Scientist: The target is a PIN domain-containing protein from Streptosporangiales: MGRGGHEGHEGDGGGAPPGTDGQGRRVMEGCVLDTGALIALERRGKQQYLTALLRELGREGEIIVSAGSLAEAWRGTPRQAALAMLLRRPSTQVVEITVPVAKAIGVFLGLRQDGDDLVDAHVVMLARRHHVPVITTDPSDLRALDPKLTVLQI

The starting nanobody, numbered sequentially along its chain, is: EVQLVESGGGLVQAGGFLRLSCELRGSTSGSGIDAWFRQAPGKEREFVAGMNTDTFYAEFVKGRFTISRDNAKSTVYLQMSSLKPEDTAIYFCARIEVRRVGGRALLIEYWGRGTQVTVSS

Backbone model:
Amino acid sequence: MGRGGHEGHEGDGGGAPPGTDGQGRRVMEGCVLDTGALIALERRGKQQYLTALLRELGREGEIIVSAGSLAEAWRGTPRQAALAMLLRRPSTQVVEITVPVAKAIGVFLGLRQDGDDLVDAHVVMLARRHHVPVITTDPSDLRALDPKLTVLQI
Amino acid sequence: EVQLVESGGGLVQAGGFLRLSCELRGSTSGSGIDAWFRQAPGKEREFVAGMNTDTFYAEFVKGRFTISRDNAKSTVYLQMSSLKPEDTAIYFCARIEVRRVGGRALLIEYWGRGTQVTVSS
């Protein structure tokens, strides 16, 4: 039921999917933040929770953001000071949508009838490539693109 | 392997009180974030409260709920007061741990099965 299943990537098996009840277990070196997670930094409770999660990853944990997600979230207002600080961290990588990336997104979407989800597609592709979860406020659209996607809902 | 077992849910009148408990069974790393989430029918699961050395709450809580932990009992609590019908949901506890292996940070997430809270008007 409420299990966010993702197979671990760590070689010791400790991050692999769990047994049964205590649920999903993920092994990862970082995370992808989607648009909703970036916007969540404007809300105090979610900002505090997300900040605590990112501190638990430490300085070595990569924070990966699609340039598309940033474009959807950024408005340049004072409420976005926390987002601006996140973007300045050395561990934060904003991934551009270059021509090769755009072509990869197109192939990923392929014959899907909902081709309007290019930013979500990029988010899913980044999570797959780096073997990390997506931190999101609403996993439903991401799960529509990849039912096995590892997510951490905030 | 870690198991999270929630209890304390039930039916309560608006304005009432409940204390949810989440017992952590098994071996843990000893550090991490303890959290409560909830999911109402037809809605996505949403964050309610969390803690490590600090506590954090979703805005809708507005001081009505308190998260706490008793390390001797390996139990996390959510004390709920001034309950409203919109608080009706399945409440899940979660524990998020970070383990470091060779300088790499590994995020491990454990979830309970949930406990139903129903607030009648």

The structures and binding changes all come from computational prediction, not measurement.

For L106->S in the binder's CDR3, which way does binding move?

Colleague: Downward: predicted binding deteriorates. A greasy side chain becomes small and polar, but neither version has a reliably modelled position on the target, so contacts can't explain the drop. L106 stays.

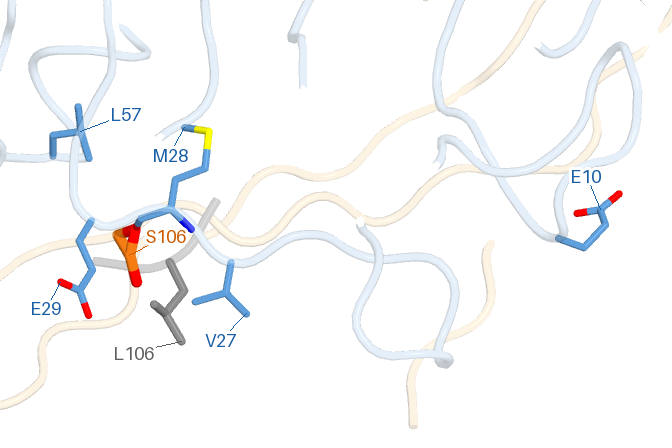
Binder edit L106->S with target V27, M28, E29 and L57; in the close-ups, old side chains are gray, new ones orange and target residues blue. Only one of the repeated predictions is pictured each time, with dashes for its possible hydrogen bonds; some don't hold up in repeat predictions, and the text doesn't count them.

Scientist: Does binding get worse or better with F56->A in CDR2?

Colleague: Worse, the prediction says. Alanine removes the aromatic ring, though with the docking still uncertain I can't name a lost contact. F56 stays.

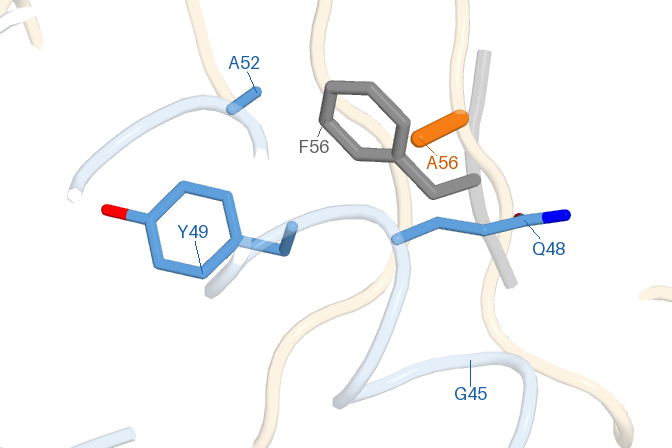
Binder edit F56->A with target G45, Q48, Y49 and A52.

Scientist: Say whether R100->N in CDR3 raises binding.

Colleague: It doesn't; it lowers predicted binding. Asparagine gives up arginine's reach and positive charge, but neither complex is dependable enough to show whether that is the cause. R100 stays.

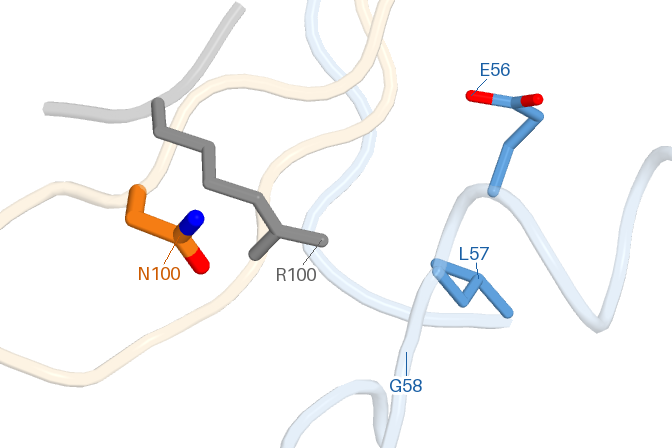
Binder edit R100->N with target E56, L57 and G58.

Scientist: Which direction for G32->A + E109->Y, in CDR1 and CDR3?

Colleague: Downward, as computed. One edit restricts a flexible backbone and the other trades an acid for a ring. The binder's placement remains unresolved and their effects can't be separated. Both are dropped.

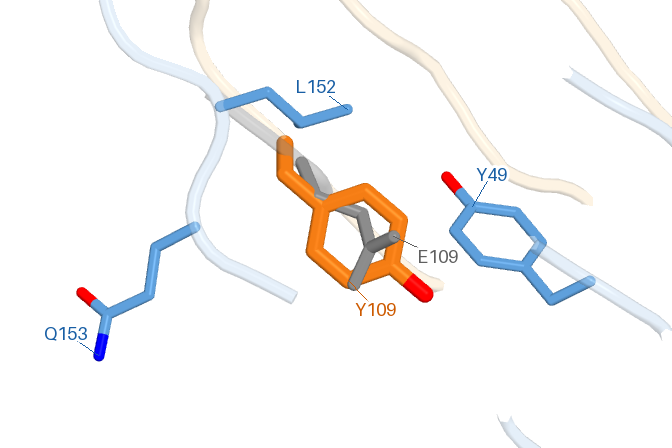
Binder edit E109->Y with target Y49, L152 and Q153, the old binder overlaid on the new pose.

Scientist: Is F56->Y worse or better?

Colleague: Worse, by prediction. It adds only a hydroxyl to the ring, and there is no trustworthy interface to explain the cost. Phenylalanine stays.

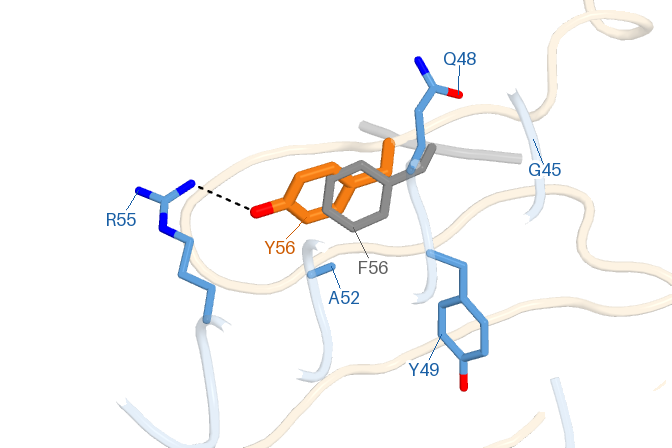
Binder edit F56->Y with target G45, Q48, Y49, A52 and R55.

Scientist: Does I96->V + L107->Q, both in CDR3, raise binding?

Colleague: No, predicted binding falls. Both edits reduce hydrophobic surface, but without a settled docking I can't blame either. The starting sequence remains the working design.

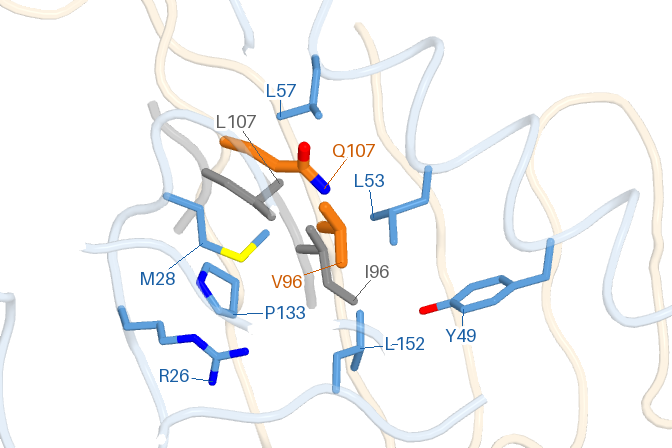
Binder edits I96->V + L107->Q with target Y49, L53, L57, P133 and L152.

Scientist: For I108->Y in CDR3, what is the direction?

Colleague: Sharply upward: predicted binding improves greatly. The binder now takes a well-defined position, with Y108 lying against target R25. A broad ring suits arginine's long, flat-ended side chain and may help anchor the loop, though one contact hardly explains so much. This becomes the working design.

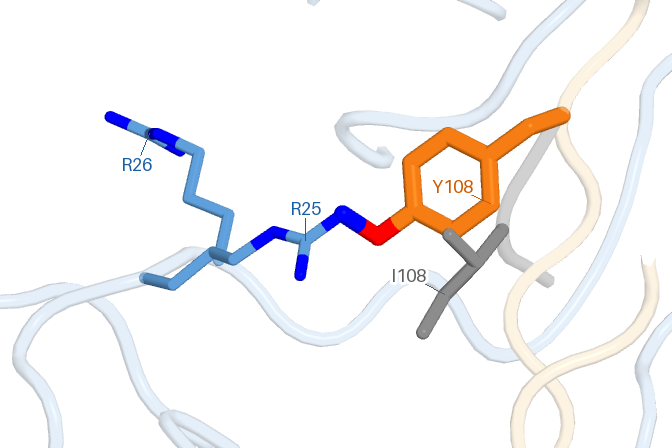
Binder edit I108->Y with target R25 and R26.

Scientist: Does the next step, I33->V in CDR1, make binding worse or better?

Colleague: Much worse, in the prediction. Binder I33 rests on the target helix at Y49, A52 and L53. Valine keeps those contacts and adds target E56 as the binder shifts, while binder S31 hydrogen-bonds to E56 and binder F92 meets target P17. Those gains don't explain the loss. I33 stays.

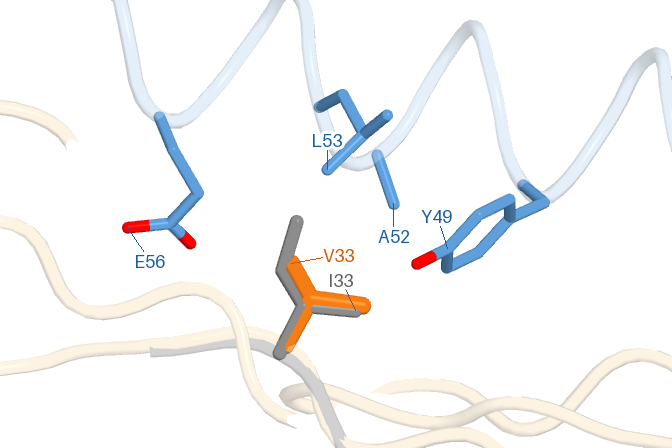
Binder edit I33->V with target Y49, A52, L53 and E56, the old binder overlaid on the new pose.

Scientist: Say whether A35->K + Y108->V, in CDR1 and CDR3, raises binding.

Colleague: It doesn't; predicted binding drops steeply and the defined docking disappears. Binder A35 sits against target Y49, where a long, charged lysine may not fit, and valine removes the ring beside target R25. Either could be responsible, and neither is kept.

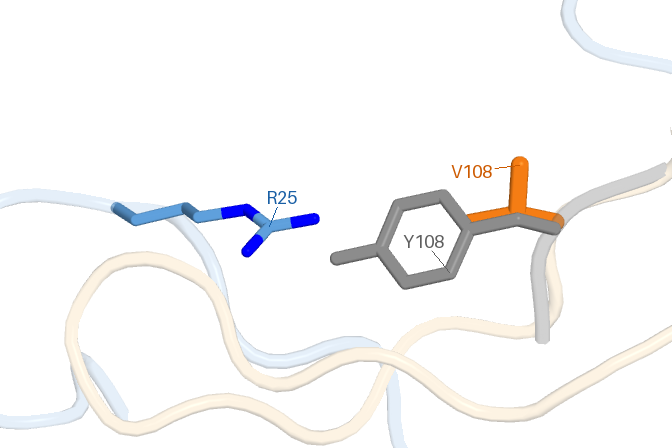
Binder edit Y108->V with target R25, the variant overlaid on the earlier pose.

Scientist: Which way does I96->T take it?

Colleague: Far downward, as modelled. Binder I96 presses against target L53, whereas threonine only grazes L53 and Y49. The binder moves, gaining contacts with target G45, E56 and L57, but binder L107 leaves target L57 and binder E109 leaves target L152 and Q153. A small polar residue probably suits this greasy spot poorly. I96 stays.

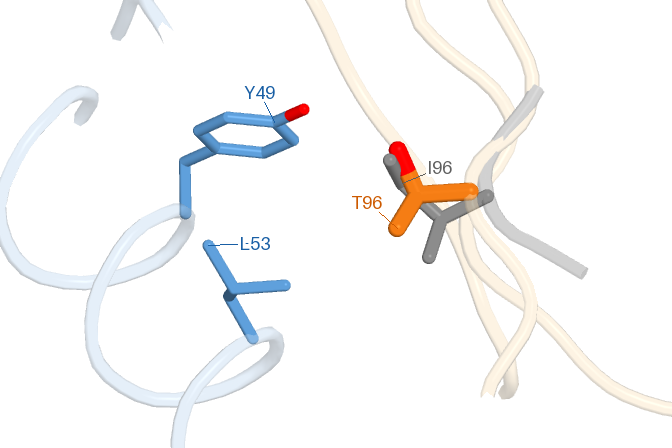
Binder edit I96->T with target Y49 and L53, the old binder overlaid on the new pose.

Scientist: Worse or better with R104->Y in CDR3?

Colleague: Better, the prediction says. Binder R104 touches target V27 and forms a salt bridge with target E29; tyrosine lies against target R26 instead. As the binder resettles, its R100 takes over the bridge to E29, its A105 pairs backbones with target V27, and its I33 reaches target E56. That seems to outweigh losing binder L107's contact with target L57 and binder E109's bond to target Q153. The working design takes Y104.

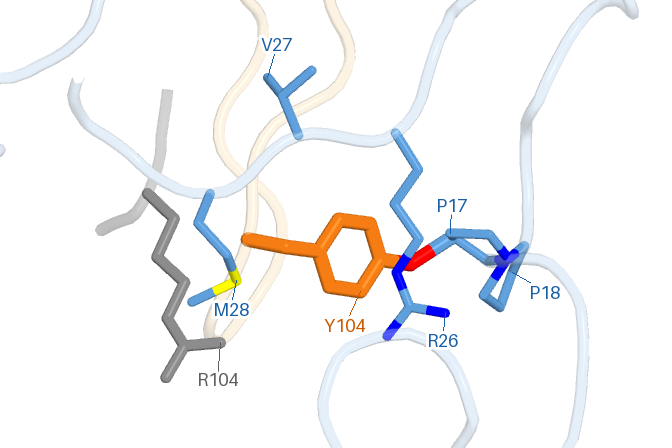
Binder edit R104->Y with target R26, V27 and M28, the old binder overlaid on the new pose.

Scientist: Does V98->I in CDR3 raise binding?

Colleague: It doesn't; predicted binding is about flat. Valine contacts target E56, and the larger isoleucine reaches target L57 too. Binder Y104 gains target M28 while binder E109 loses target L152, so the changes may cancel. V98 stays.

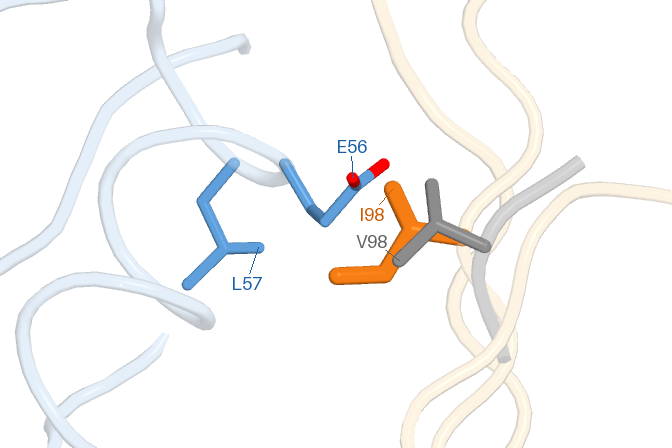
Binder edit V98->I with target E56 and L57.

Scientist: What direction for F56->K?

Colleague: Steeply downward in the model. Binder F56 covers target Q48, Y49 and A52, and with lysine no convincing docking remains. A flexible, charged chain is probably a poor substitute for a flat, nonpolar ring on this helix. Phenylalanine stays, having also beaten alanine and tyrosine earlier.

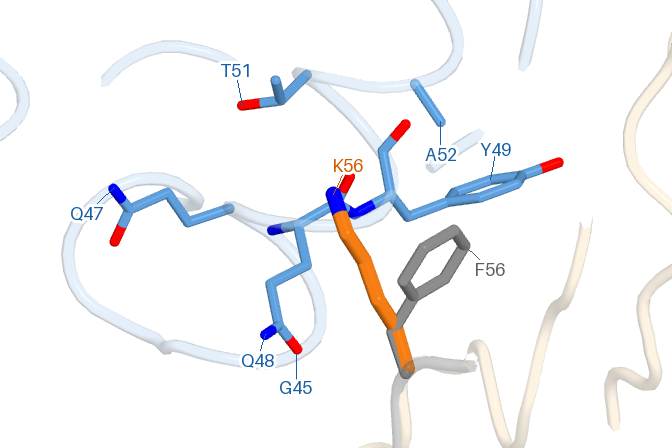
Binder edit F56->K with target G45, Q48, Y49 and A52, the variant overlaid on the earlier pose.

Scientist: Is binding worse or better with I33->R?

Colleague: Much worse, as predicted here. Binder I33 nestles among target Y49, A52, L53 and E56, and arginine leaves the complex without a reliable arrangement. Despite the nearby acid, this mostly hydrophobic patch seems unable to accommodate a long, charged side chain. The edit is dropped.

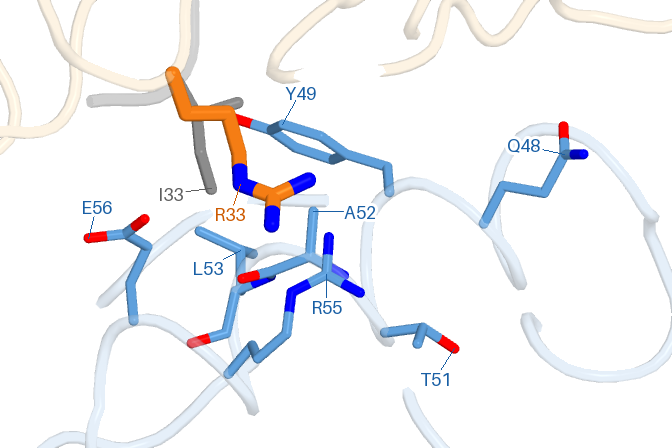
Binder edit I33->R with target Y49, A52, L53 and E56, the variant overlaid on the earlier pose.

Scientist: Say whether Y108->A raises binding.

Colleague: It doesn't; it lowers computed binding. In the working design, Y108 now lies along target Q23 and G24, which alanine only brushes. Added contacts from binder R100 to target E29 and binder Y104 to target M28 apparently can't replace the ring's coverage. Y108 stays.

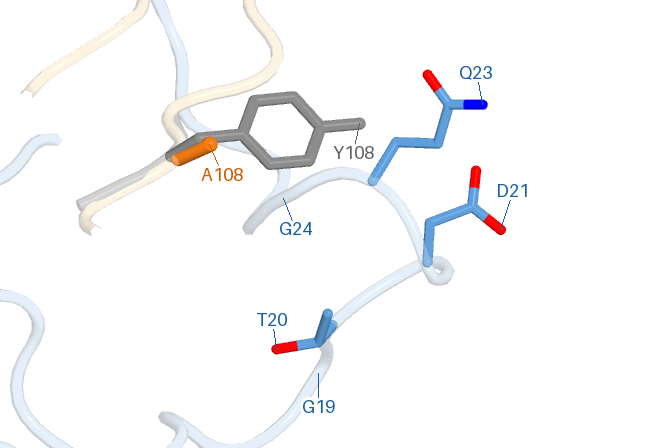
Binder edit Y108->A with target Q23 and G24.

Scientist: Which direction for I33->V + E109->Q?

Colleague: Upward: predicted binding improves. The binder shifts, with V33 touching the same target helix residues as isoleucine. Binder E109 leans on target L152, whereas glutamine hydrogen-bonds to the backbone of target V151; its amide can donate a hydrogen bond, which a charged glutamate cannot. It is tempting to credit Q109, since I33->V alone fared badly, but that was before Y104, so neither edit is isolated here. Both enter the working design.

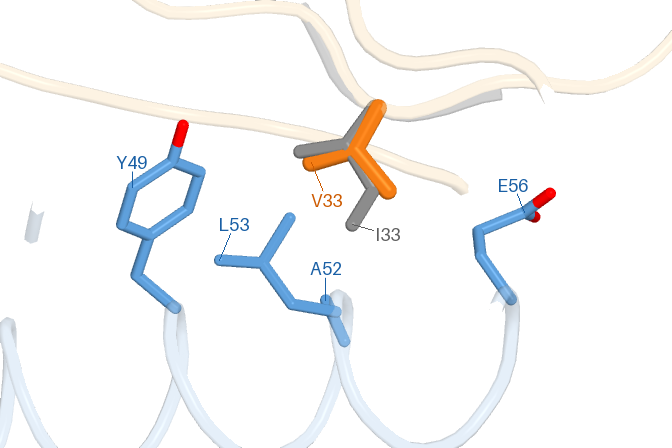
Binder edit I33->V with target Y49, A52, L53 and E56, the old binder overlaid on the new pose.

Scientist: Worse or better with Y57->K + V98->H, in CDR2 and CDR3?

Colleague: Worse, by the model. Binder position 57 makes only glancing contact, with target G45 before and Q48 after. Histidine trades V98's fit against target E56 and L57 for a hydrogen bond to target E29. The binder moves and makes new contacts with target Q48, E56 and L57, but loses those from its R45 to target Q153, its F56 to target G45, and its E59 to target R43, a salt bridge. The blame can't be divided, and neither edit is kept.

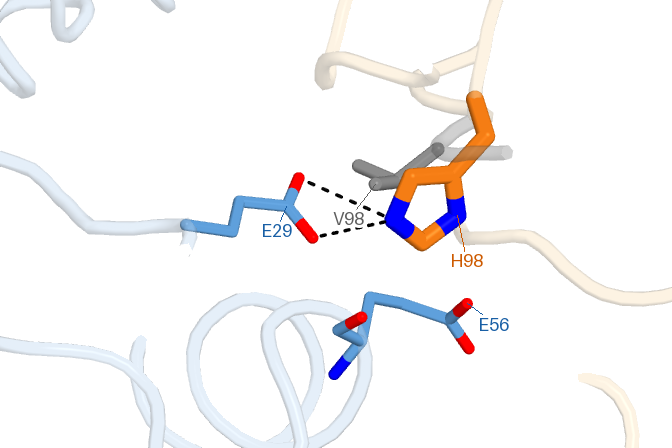
Binder edit V98->H with target E29 and E56, the old binder overlaid on the new pose.

Scientist: Does L107->Y raise binding?

Colleague: No, it lowers predicted binding. Binder L107 tucks against target P133 and L152 while pairing backbones with target R25. Tyrosine keeps the side-chain contacts and adds target L57, but the pairing is lost, perhaps because the bulkier ring displaces the loop. Binder Q109 and W111 gain contact with target Q153, while binder R45 loses its bond there and Q109 its bond to target V151. L107 stays.

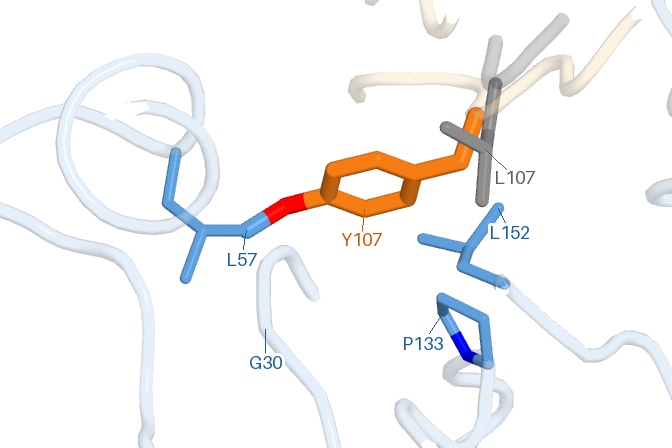
Binder edit L107->Y with target L57, P133 and L152, the old binder overlaid on the new pose.

Scientist: Which design is best overall?

Colleague: The one with I33->V + R104->Y + I108->Y + E109->Q, which has a confidently modelled interface and is predicted to bind far better than the start: EVQLVESGGGLVQAGGFLRLSCELRGSTSGSGVDAWFRQAPGKEREFVAGMNTDTFYAEFVKGRFTISRDNAKSTVYLQMSSLKPEDTAIYFCARIEVRRVGGYALLYQYWGRGTQVTVSS

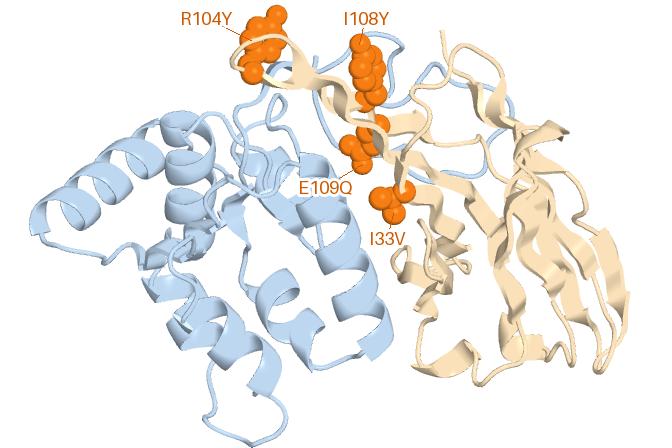
The final complex, with the target pale blue, the binder pale orange and side chains that differ from the start as orange spheres.

Scientist: What does this target want from a binder?

Colleague: The predictions favor nonpolar cover for the target helix from Y49 to L57. On the binder, that means phenylalanine at 56, isoleucine at 96, valine or isoleucine at 98, and a compact hydrophobic residue at 33, where the better choice depends on the surrounding sequence. Binder A35, F37 and F47 also meet target Y49.

They also favor a CDR3 running along the target's R25 to V27 strand, with backbone pairing from binder A105 and L107, and tyrosines at 104 and 108 against target R26 and Q23 to G24. Around these, binder Q109 bonds to target V151, and binder R100 and E59 form salt bridges with target E29 and R43.

The predictions argue against lysine at binder 56, arginine at 33, threonine at 96, a bulky ring at 107 and removing the ring at 108. Extra contacts alone are a poor guide, since several variants gain them and still lose predicted binding.